# Substitutions in a minibinder against a TnsA endonuclease N-terminal domain-containing protein

The target was a TnsA endonuclease N-terminal domain-containing protein from Hyphomicrobiales.

Target sequence: MASGLVEDYLDQPPPVDFVDGDGRMATHTFDALLTLKDGTRAAVDVKPKSKVVKSGILEVQRLIQQQHGKSVADVYLVRTEDHIHPDDVADAKLLLRARRLLCEKADAIVAGLAASLHGWCRLRDLVAASGIGGDAFNAIVRLIGIGGLEVWDDARISYECFVRRARA

Starting binder and first template: SSEIYERFVEELAKRGLTKALLIILINAPRTKEKIDDALEYAQSEEDLEDLMRQHFRRLMSAEDAEKALEAFVEALQ

In silico complex, binder last:
């Protein structure tokens, strides 16, 4: 809540009644209501990005907007996880696999390349620069795991993510 | 920089991208940091756009993220 444009913030506002897609009475509680300094009101739900569609939250918001007009809020938002560490089991599995496949030669090559990085480099490009394929990928994962490389915006580790030398 | 961030916010408003605008305002400290970081450390204009695309896609839908990216690219002009 760090915007100079936000005037008020209500955590866990009162439930809103609505008629669901089956014609039944339902209730929904937004995670937050924000009032901007220009008077615009936003109702916010927080969902993991992977669950937005499955949860039906967009349809719930649409029905509430349709049924309540501007009495609840002027705009409706879904906020996904971005201040949370990657909670992806896949990253953990990649690290465990990389640790089992230890290769000191690959680690030395990747450490040397990482030391010369001048900014954000796509992981696949770092692998290509190493000349050693999948052994470099595993070495990069190990280097991330010990804090030697950062991943852009805490993205899931993949060939398409960007990495840079960790800052002191 | 704060100048690029402010022009980006203004461009979102100009385009009527209200949902994206509010998401960016809610996340202002992180987005300001990412803009500054990408401007300084991206190795090409293509990478700058990809870094920012990845940032926006963590915050919003793929469709909204592409619209936000277009506004960001305009703000760089």
């Amino acid at each position: 809540m760090a915007s100079g444009l936000v005037e008020d913030y209500l955590d866990q506002p009162p439930p809103v009644d609505f008629v669901d897609g089956d014609g039944r009475m339902a209730t929904h509680t937004f995670d937050a209501l924000l009032t901007l300094k220009d008077g615009t009101r936003a109702a916010v739900d927080v969902k993991p990005k992977s669950k937005v569609v499955k949860s039906g939250i967009l349809e719930v918001q649409r029905l509430i907007q349709q049924q309540h007009g501007k009495s609840v809020a002027d705009v409706y938002l879904v906020r996904t996880e971005d201040h949370i560490h990657p909670d992806d089991v896949a990253d953990a599995k990649l690290l465990l696999r990389a640790r089992r496949l230890l290769c000191e030669k690959a680690d030395a090559i990747v450490a040397g390349l990482a030391a010369s990085l001048h900014g954000w480099c796509r992981l696949r490009d770092l692998v290509a620069a190493s000349g050693i394929g999948g052994d470099a990928f595993n070495a990069i994962v190990r280097l991330i795991g010990i804090g030697g490389l950062e991943v852009w915006d805490d993205a899931r580790i993949s060939y398409e993510c960007f990495v840079r030398r960790a800052r002191a | 920089s704060s100048e690029i961030y402010e022009r980006f916010v203004e461009e979102l408003a100009k385009r009527g991208l209200t949902k994206a605008l509010l998401i960016i305002l809610i996340n202002a400290p992180r987005t300001k940091e990412k803009i500054d970081d990408a401007l300084e450390y991206a190795q090409s204009e293509e990478d700058l756009e990809d870094l920012m695309r990845q940032h926006f896609r963590r915050l919003m839908s793929a469709e909204d993220a592409e619209k936000a990216l277009e506004a960001f690219v305009e703000a760089l002009q």

All structures and binding effects described here were computed, and none was measured.

## R58T

Binder Arg58, on helix 3, formed a salt bridge with target Asp82 and lay against target Asp153, hydrogen-bonding to its backbone. Threonine was strongly disfavored by the calculation. The candidate could not be placed reliably on the target, probably because a short, neutral side chain could not replace arginine's reach and charge.

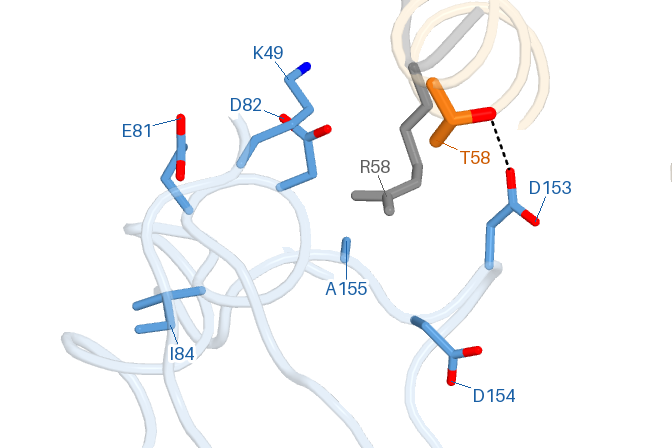
R58T (old side chain gray, new orange), with target residues in blue, including Asp82 and Asp153. The close-ups each come from a single predicted structure, whose polar contacts are dashed; some don't hold up in repeat predictions, and the text doesn't count them.

## L25S and E49R

Binder Leu25, on helix 2, only grazed target Ser3 and Leu36, while Glu49, on helix 3, had no lasting contact. The predicted effect was positive, and this candidate became the template. The binder shifted, with Ser25 brushing target Tyr9 and Leu36 and Arg49 finding no steady partner. These contacts did not explain the gain, and neither substitution was tested alone.

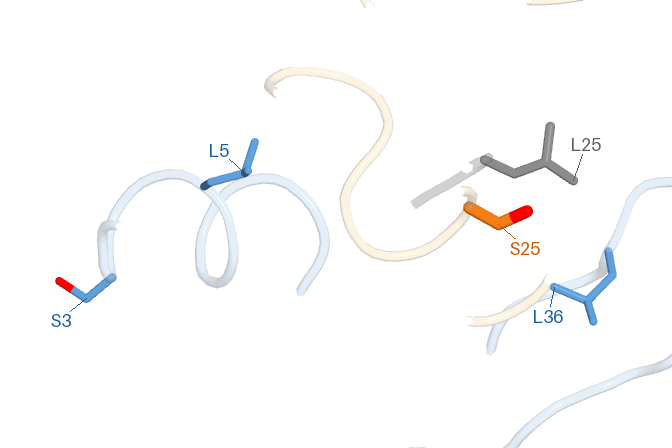
L25S beside target Ser3, Leu5 and Leu36.

## P29R

Binder Pro29, in helix 2, had no consistent contact with the target. Arginine there was predicted to be harmful. It found no partner either, although binder Thr18 gained a hydrogen bond to target Asp38. The contacts left the loss unexplained.

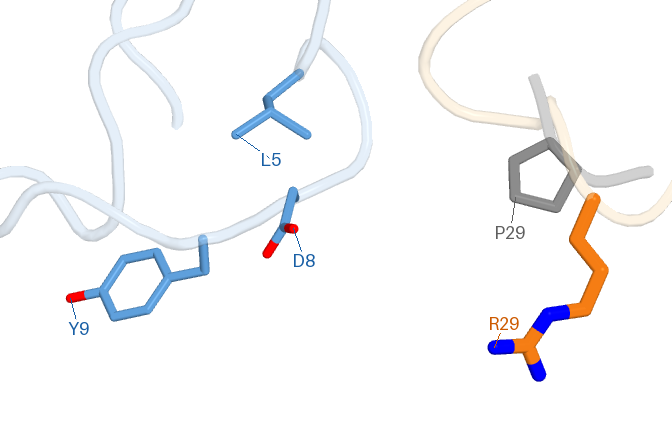
P29R with target Leu5, Asp8 and Tyr9.

## P29W and D37I

Unlike the unengaged Pro29, binder Asp37 on helix 2 lay against target Trp120 and Trp152, hydrogen-bonded to the former and paired with target Arg164. The calculation strongly disfavored the double substitution and gave no dependable binding position. Isoleucine could not have made aspartate's polar interactions, a plausible cause, but Trp29 may also have contributed.

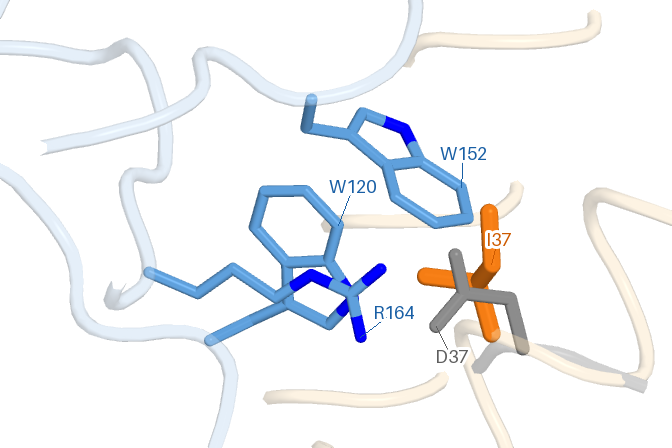
D37I overlaid on the template's pose, with target Trp120, Trp152 and Arg164.

## A13K and D47E

Binder Ala13, on helix 1, scarcely reached target Asp38. Asp47, on helix 3, formed a salt bridge with target Arg122 and rested on target Phe162. The predicted effect was strongly negative, and the complex could not be modelled with confidence. Glutamate kept the charge but may have been too long, though its effect could not be separated from that of Lys13.

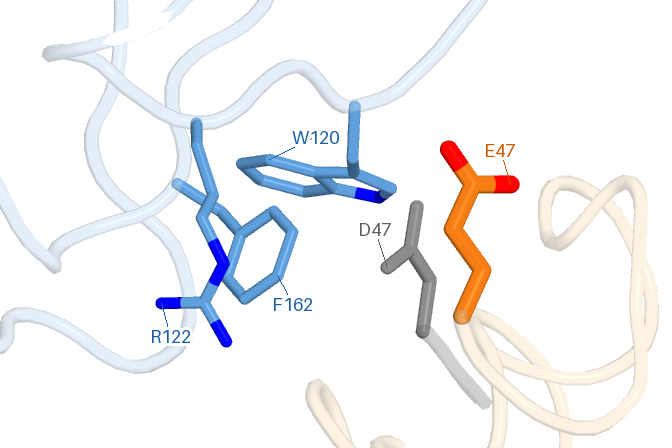
D47E near target Trp120, Arg122 and Phe162.

## R30K

From helix 2, binder Arg30 made a salt bridge with target Asp153 and a hydrogen bond to its backbone. Lysine was predicted to be harmless, but brought no gain and was not kept. In a shifted pose it retained only the salt bridge, suggesting that charge mattered more than the backbone bond.

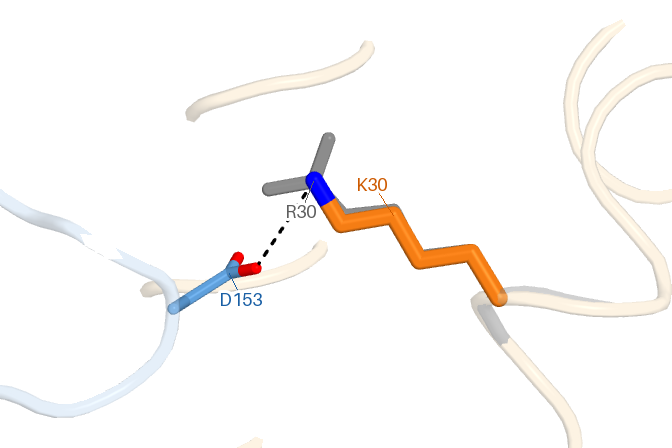
R30K and target Asp153, with the old binder overlaid on the new pose.

## D47R and L59Y

On binder helix 3, Asp47 engaged target Arg122 and Phe162, and Leu59 skimmed target His83. Together, the substitutions were predicted to be harmful. Arg47 stayed against Phe162 but traded the salt bridge for a hydrogen bond to the backbone of target Trp120, while Tyr59 packed against His83.

Elsewhere, binder Gln43 lost its bond to that backbone and leaned on target His118, binder Arg30 paired with target Asp154, and binder Asp37 approached the like-charged target Glu150. A positive charge beside Arg122 may have been the problem, but it was not tested in isolation.

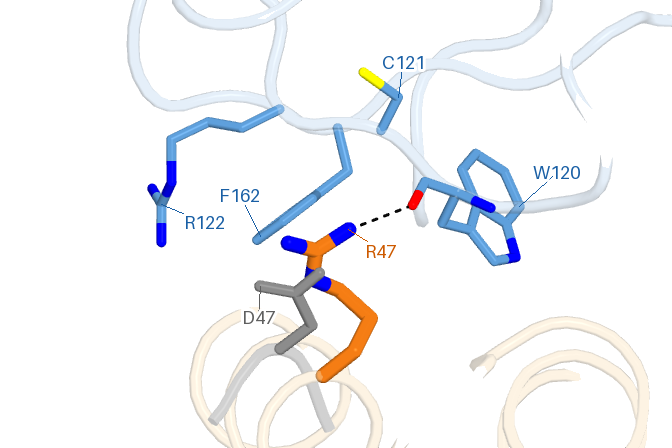
D47R among target Trp120, Cys121, Arg122 and Phe162.

## R30I

Binder Arg30 held target Asp153 through both side chain and backbone. With isoleucine, the predicted effect was negative. Ile30 made no lasting contact, the binder moved, and its Ile26 came away from target Leu34. Taken with the tolerated lysine, this pointed to a need for positive charge here.

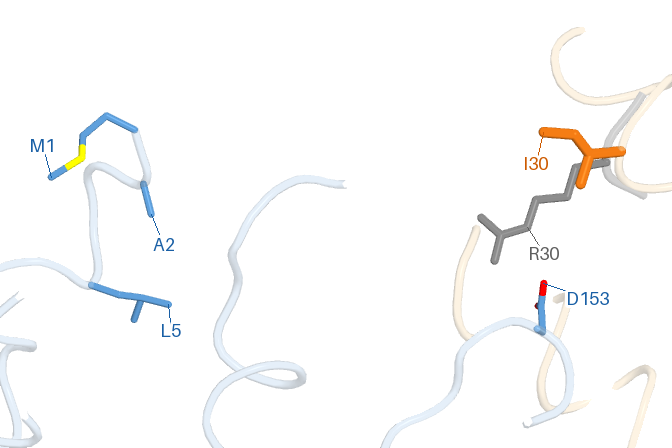
R30I with target Met1, Ala2, Leu5 and Asp153.

## E10G

Binder Glu10, on helix 1, lay against target Lys37 in a salt bridge. The predicted effect of glycine was neutral, and the template was unchanged. The contact disappeared, so it had probably contributed little, as is common for ion pairs exposed to water.

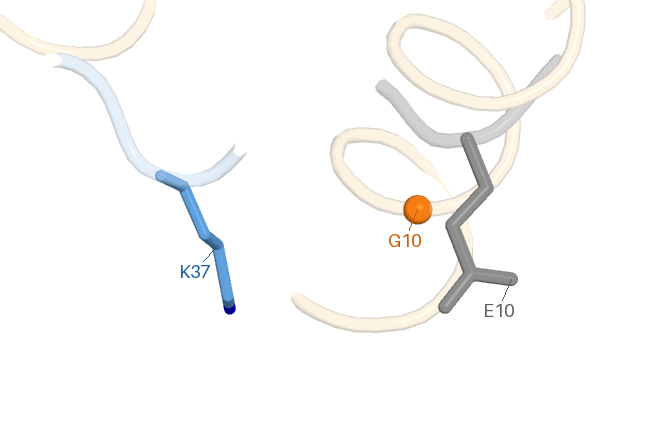
E10G and target Lys37.

## L51E and R58D

Binder Leu51, on helix 3, nestled among target Trp120, Trp152 and Phe162, its backbone hydrogen-bonded to Trp152. Binder Arg58 was by now paired with target Asp153. This candidate was predicted to be very harmful to binding, and no reliable pose emerged. Either a charge buried among aromatic rings or an acid facing Asp153 could have been responsible.

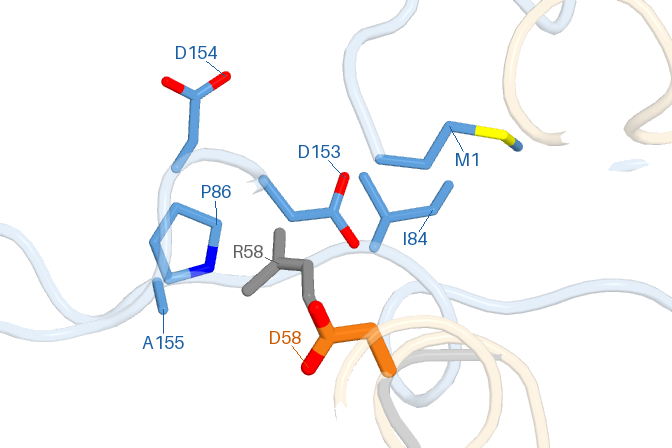
R58D overlaid on the template's pose, with target residues including Asp153 and Asp154.

## Y41N

Binder Tyr41, on helix 2, covered target Gly119 and shared a backbone-to-backbone hydrogen bond with target Trp120. Asparagine was disfavored by the calculation. The backbone bond survived, but the Gly119 contact was lost, as was that between binder Ile26 and target Leu34. The small amide was probably a poor replacement for a flat ring over glycine.

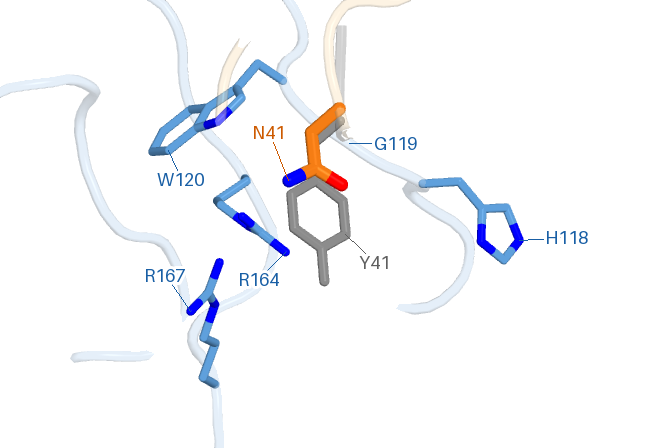
Y41N near target Gly119, Trp120 and Arg164.

## A28M and P29L

Neither Ala28 nor Pro29, on binder helix 2, touched the target consistently. The predicted effect of replacing both was negative. The new residues were equally unengaged, so contacts offered no explanation. Every candidate lacking Pro29 had fared worse, hinting that proline helped set the shape of this helix.

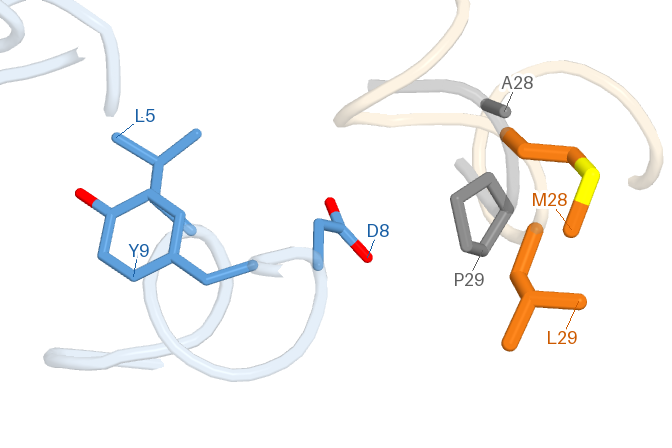
A28M and P29L with target Leu5, Asp8 and Tyr9.

## L22I

Binder Leu22, on helix 2, sat against target Leu36 and Leu77. The calculation neither favored nor disfavored isoleucine, and the template kept leucine. Ile22 no longer made those contacts, which suggested that this hydrophobic patch was dispensable.

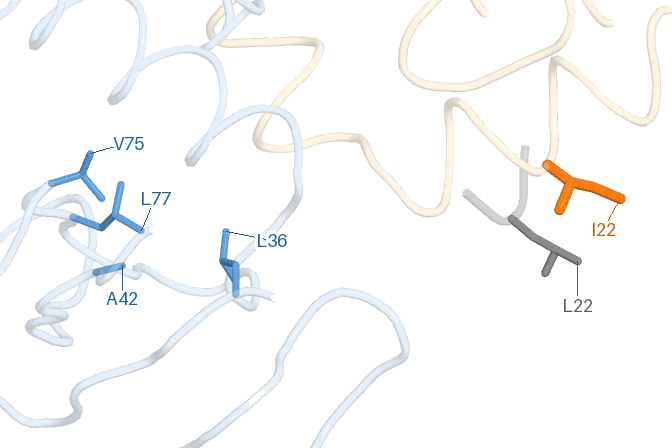
L22I with target Leu36, Ala42, Val75 and Leu77.

## D47F

Binder Asp47, the partner of target Arg122 and neighbor of target Phe162, was this time replaced alone. Phenylalanine was predicted to be very harmful, leaving the binder's placement uncertain. Added bulk and lost charge were both plausible causes. All the replacements tried here were larger than aspartate, consistent with a preference for a compact acid.

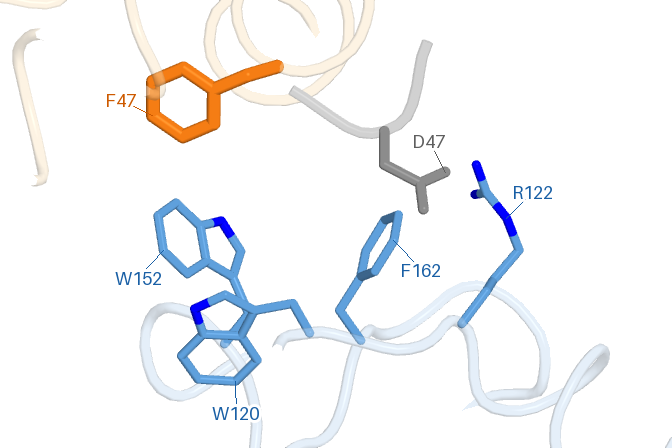
D47F overlaid on the template's pose, with target Trp120, Arg122, Trp152 and Phe162.

## Q43N

Binder Gln43, in the loop between helices 2 and 3, hydrogen-bonded to the backbone of target Trp120. Asparagine was predicted to be helpful and entered the template. Asn43 bonded to the backbones of both target His118 and Trp120, and binder Arg30 gained a salt bridge with target Asp154. The shorter side chain probably aligned its amide better with the target loop.

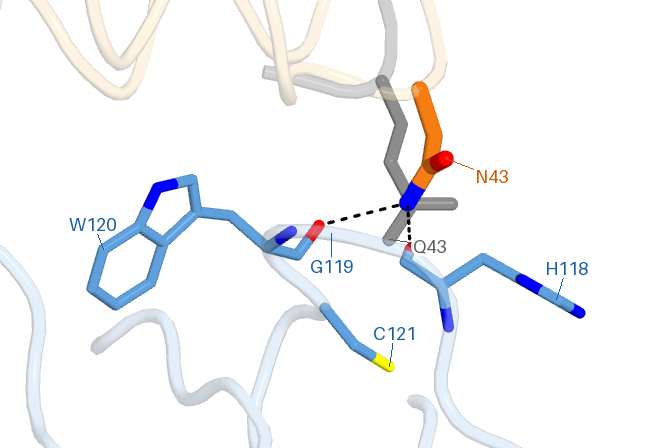
Q43N beside target His118, Gly119, Trp120 and Cys121.

## I26N

Binder Ile26, on helix 2, had earlier touched target Leu34 but had no steady partner in the current template. The calculation favored asparagine, which was carried forward. Asn26 made no lasting contact either, so the interface did not explain the gain. A polar residue may simply have suited an uncovered position.

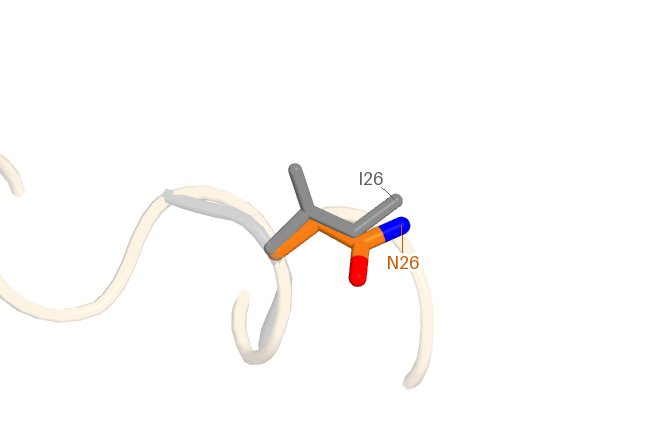
I26N, with no target residue close enough to draw.

## D50W

Binder Asp50, on helix 3, paired with target Arg122 and rested against target Phe162. The predicted effect of tryptophan was large and negative. The ring spread across target Trp152, Ala155, Glu160, Cys161 and Phe162, and the binder shifted, giving its Lys34, Tyr41 and Gln54 new contacts. However, the Arg122 salt bridge was gone, and binder Asp37 lost its hydrogen bond to target Trp120 and its salt bridges to target Arg164 and Arg167. Extra packing apparently could not compensate for that polar network.

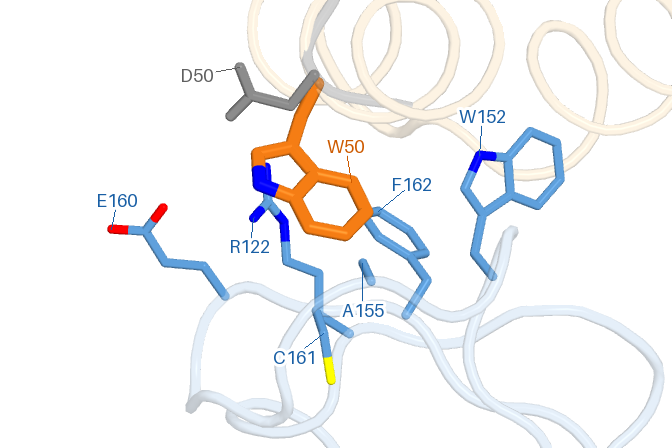
D50W with target residues including Arg122, Trp152 and Phe162, the old binder overlaid on the new pose.

## Y41F

Binder Tyr41 now lay against target Gly119 and Arg164, its backbone still bonded to that of target Trp120. Phenylalanine was predicted to be harmless but no better, so tyrosine stayed. All these contacts persisted, implying, alongside Y41N, that the ring mattered and the hydroxyl did not.

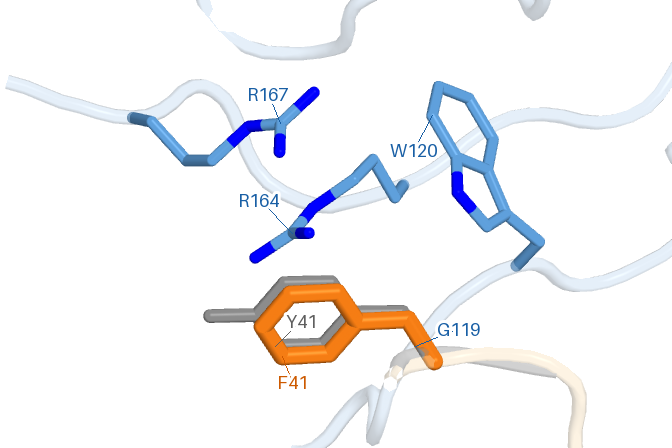
Y41F near target Gly119, Trp120, Arg164 and Arg167.

## Final design

The best design combined L25S, I26N, Q43N and E49R, and the calculation strongly favored it over the start. Its interface was predicted with confidence.

Final sequence: SSEIYERFVEELAKRGLTKALLIISNNAPRTKEKIDDALEYANSEEDLRDLMRQHFRRLMSAEDAEKALEAFVEALQ

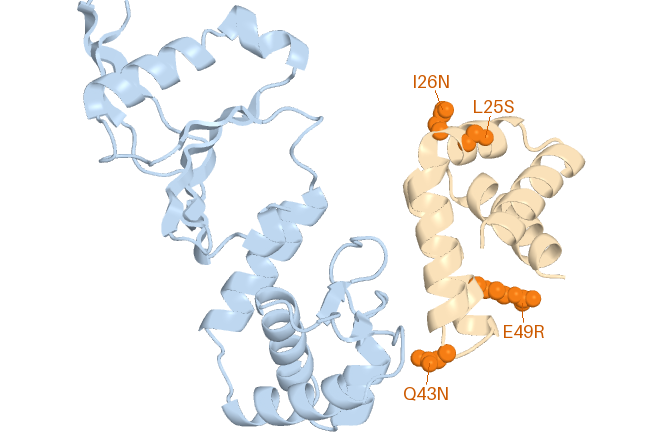
The final complex, with the target pale blue, the binder pale orange and the substituted side chains as orange spheres.

## What the target wanted from a binder

The predictions favored helices 2 and 3 of the binder gathered around target Trp120, Trp152 and Phe162, with hydrophobic Leu51 at the center and Lys34, Ala38 and Gln54 alongside. Around this core they favored matched charges: binder Asp37 facing target Arg164 and Arg167, and compact acids at 47 and 50 near target Arg122. Target Asp153 was met by binder His55, Arg58 and either arginine or lysine at 30. The target's His118–Trp120 loop was best served by an aromatic ring at binder position 41 and asparagine at 43. The case for Asp37 and Leu51 was less direct, since neither was substituted alone.

The predictions argued against bulky residues at binder positions 47 and 50, removing the positive charge at 30 or 58, losing the ring at 41, and replacing Pro29. Contacts made by binder Glu10 and Leu22 appeared expendable, and position 26 did better with asparagine than with isoleucine.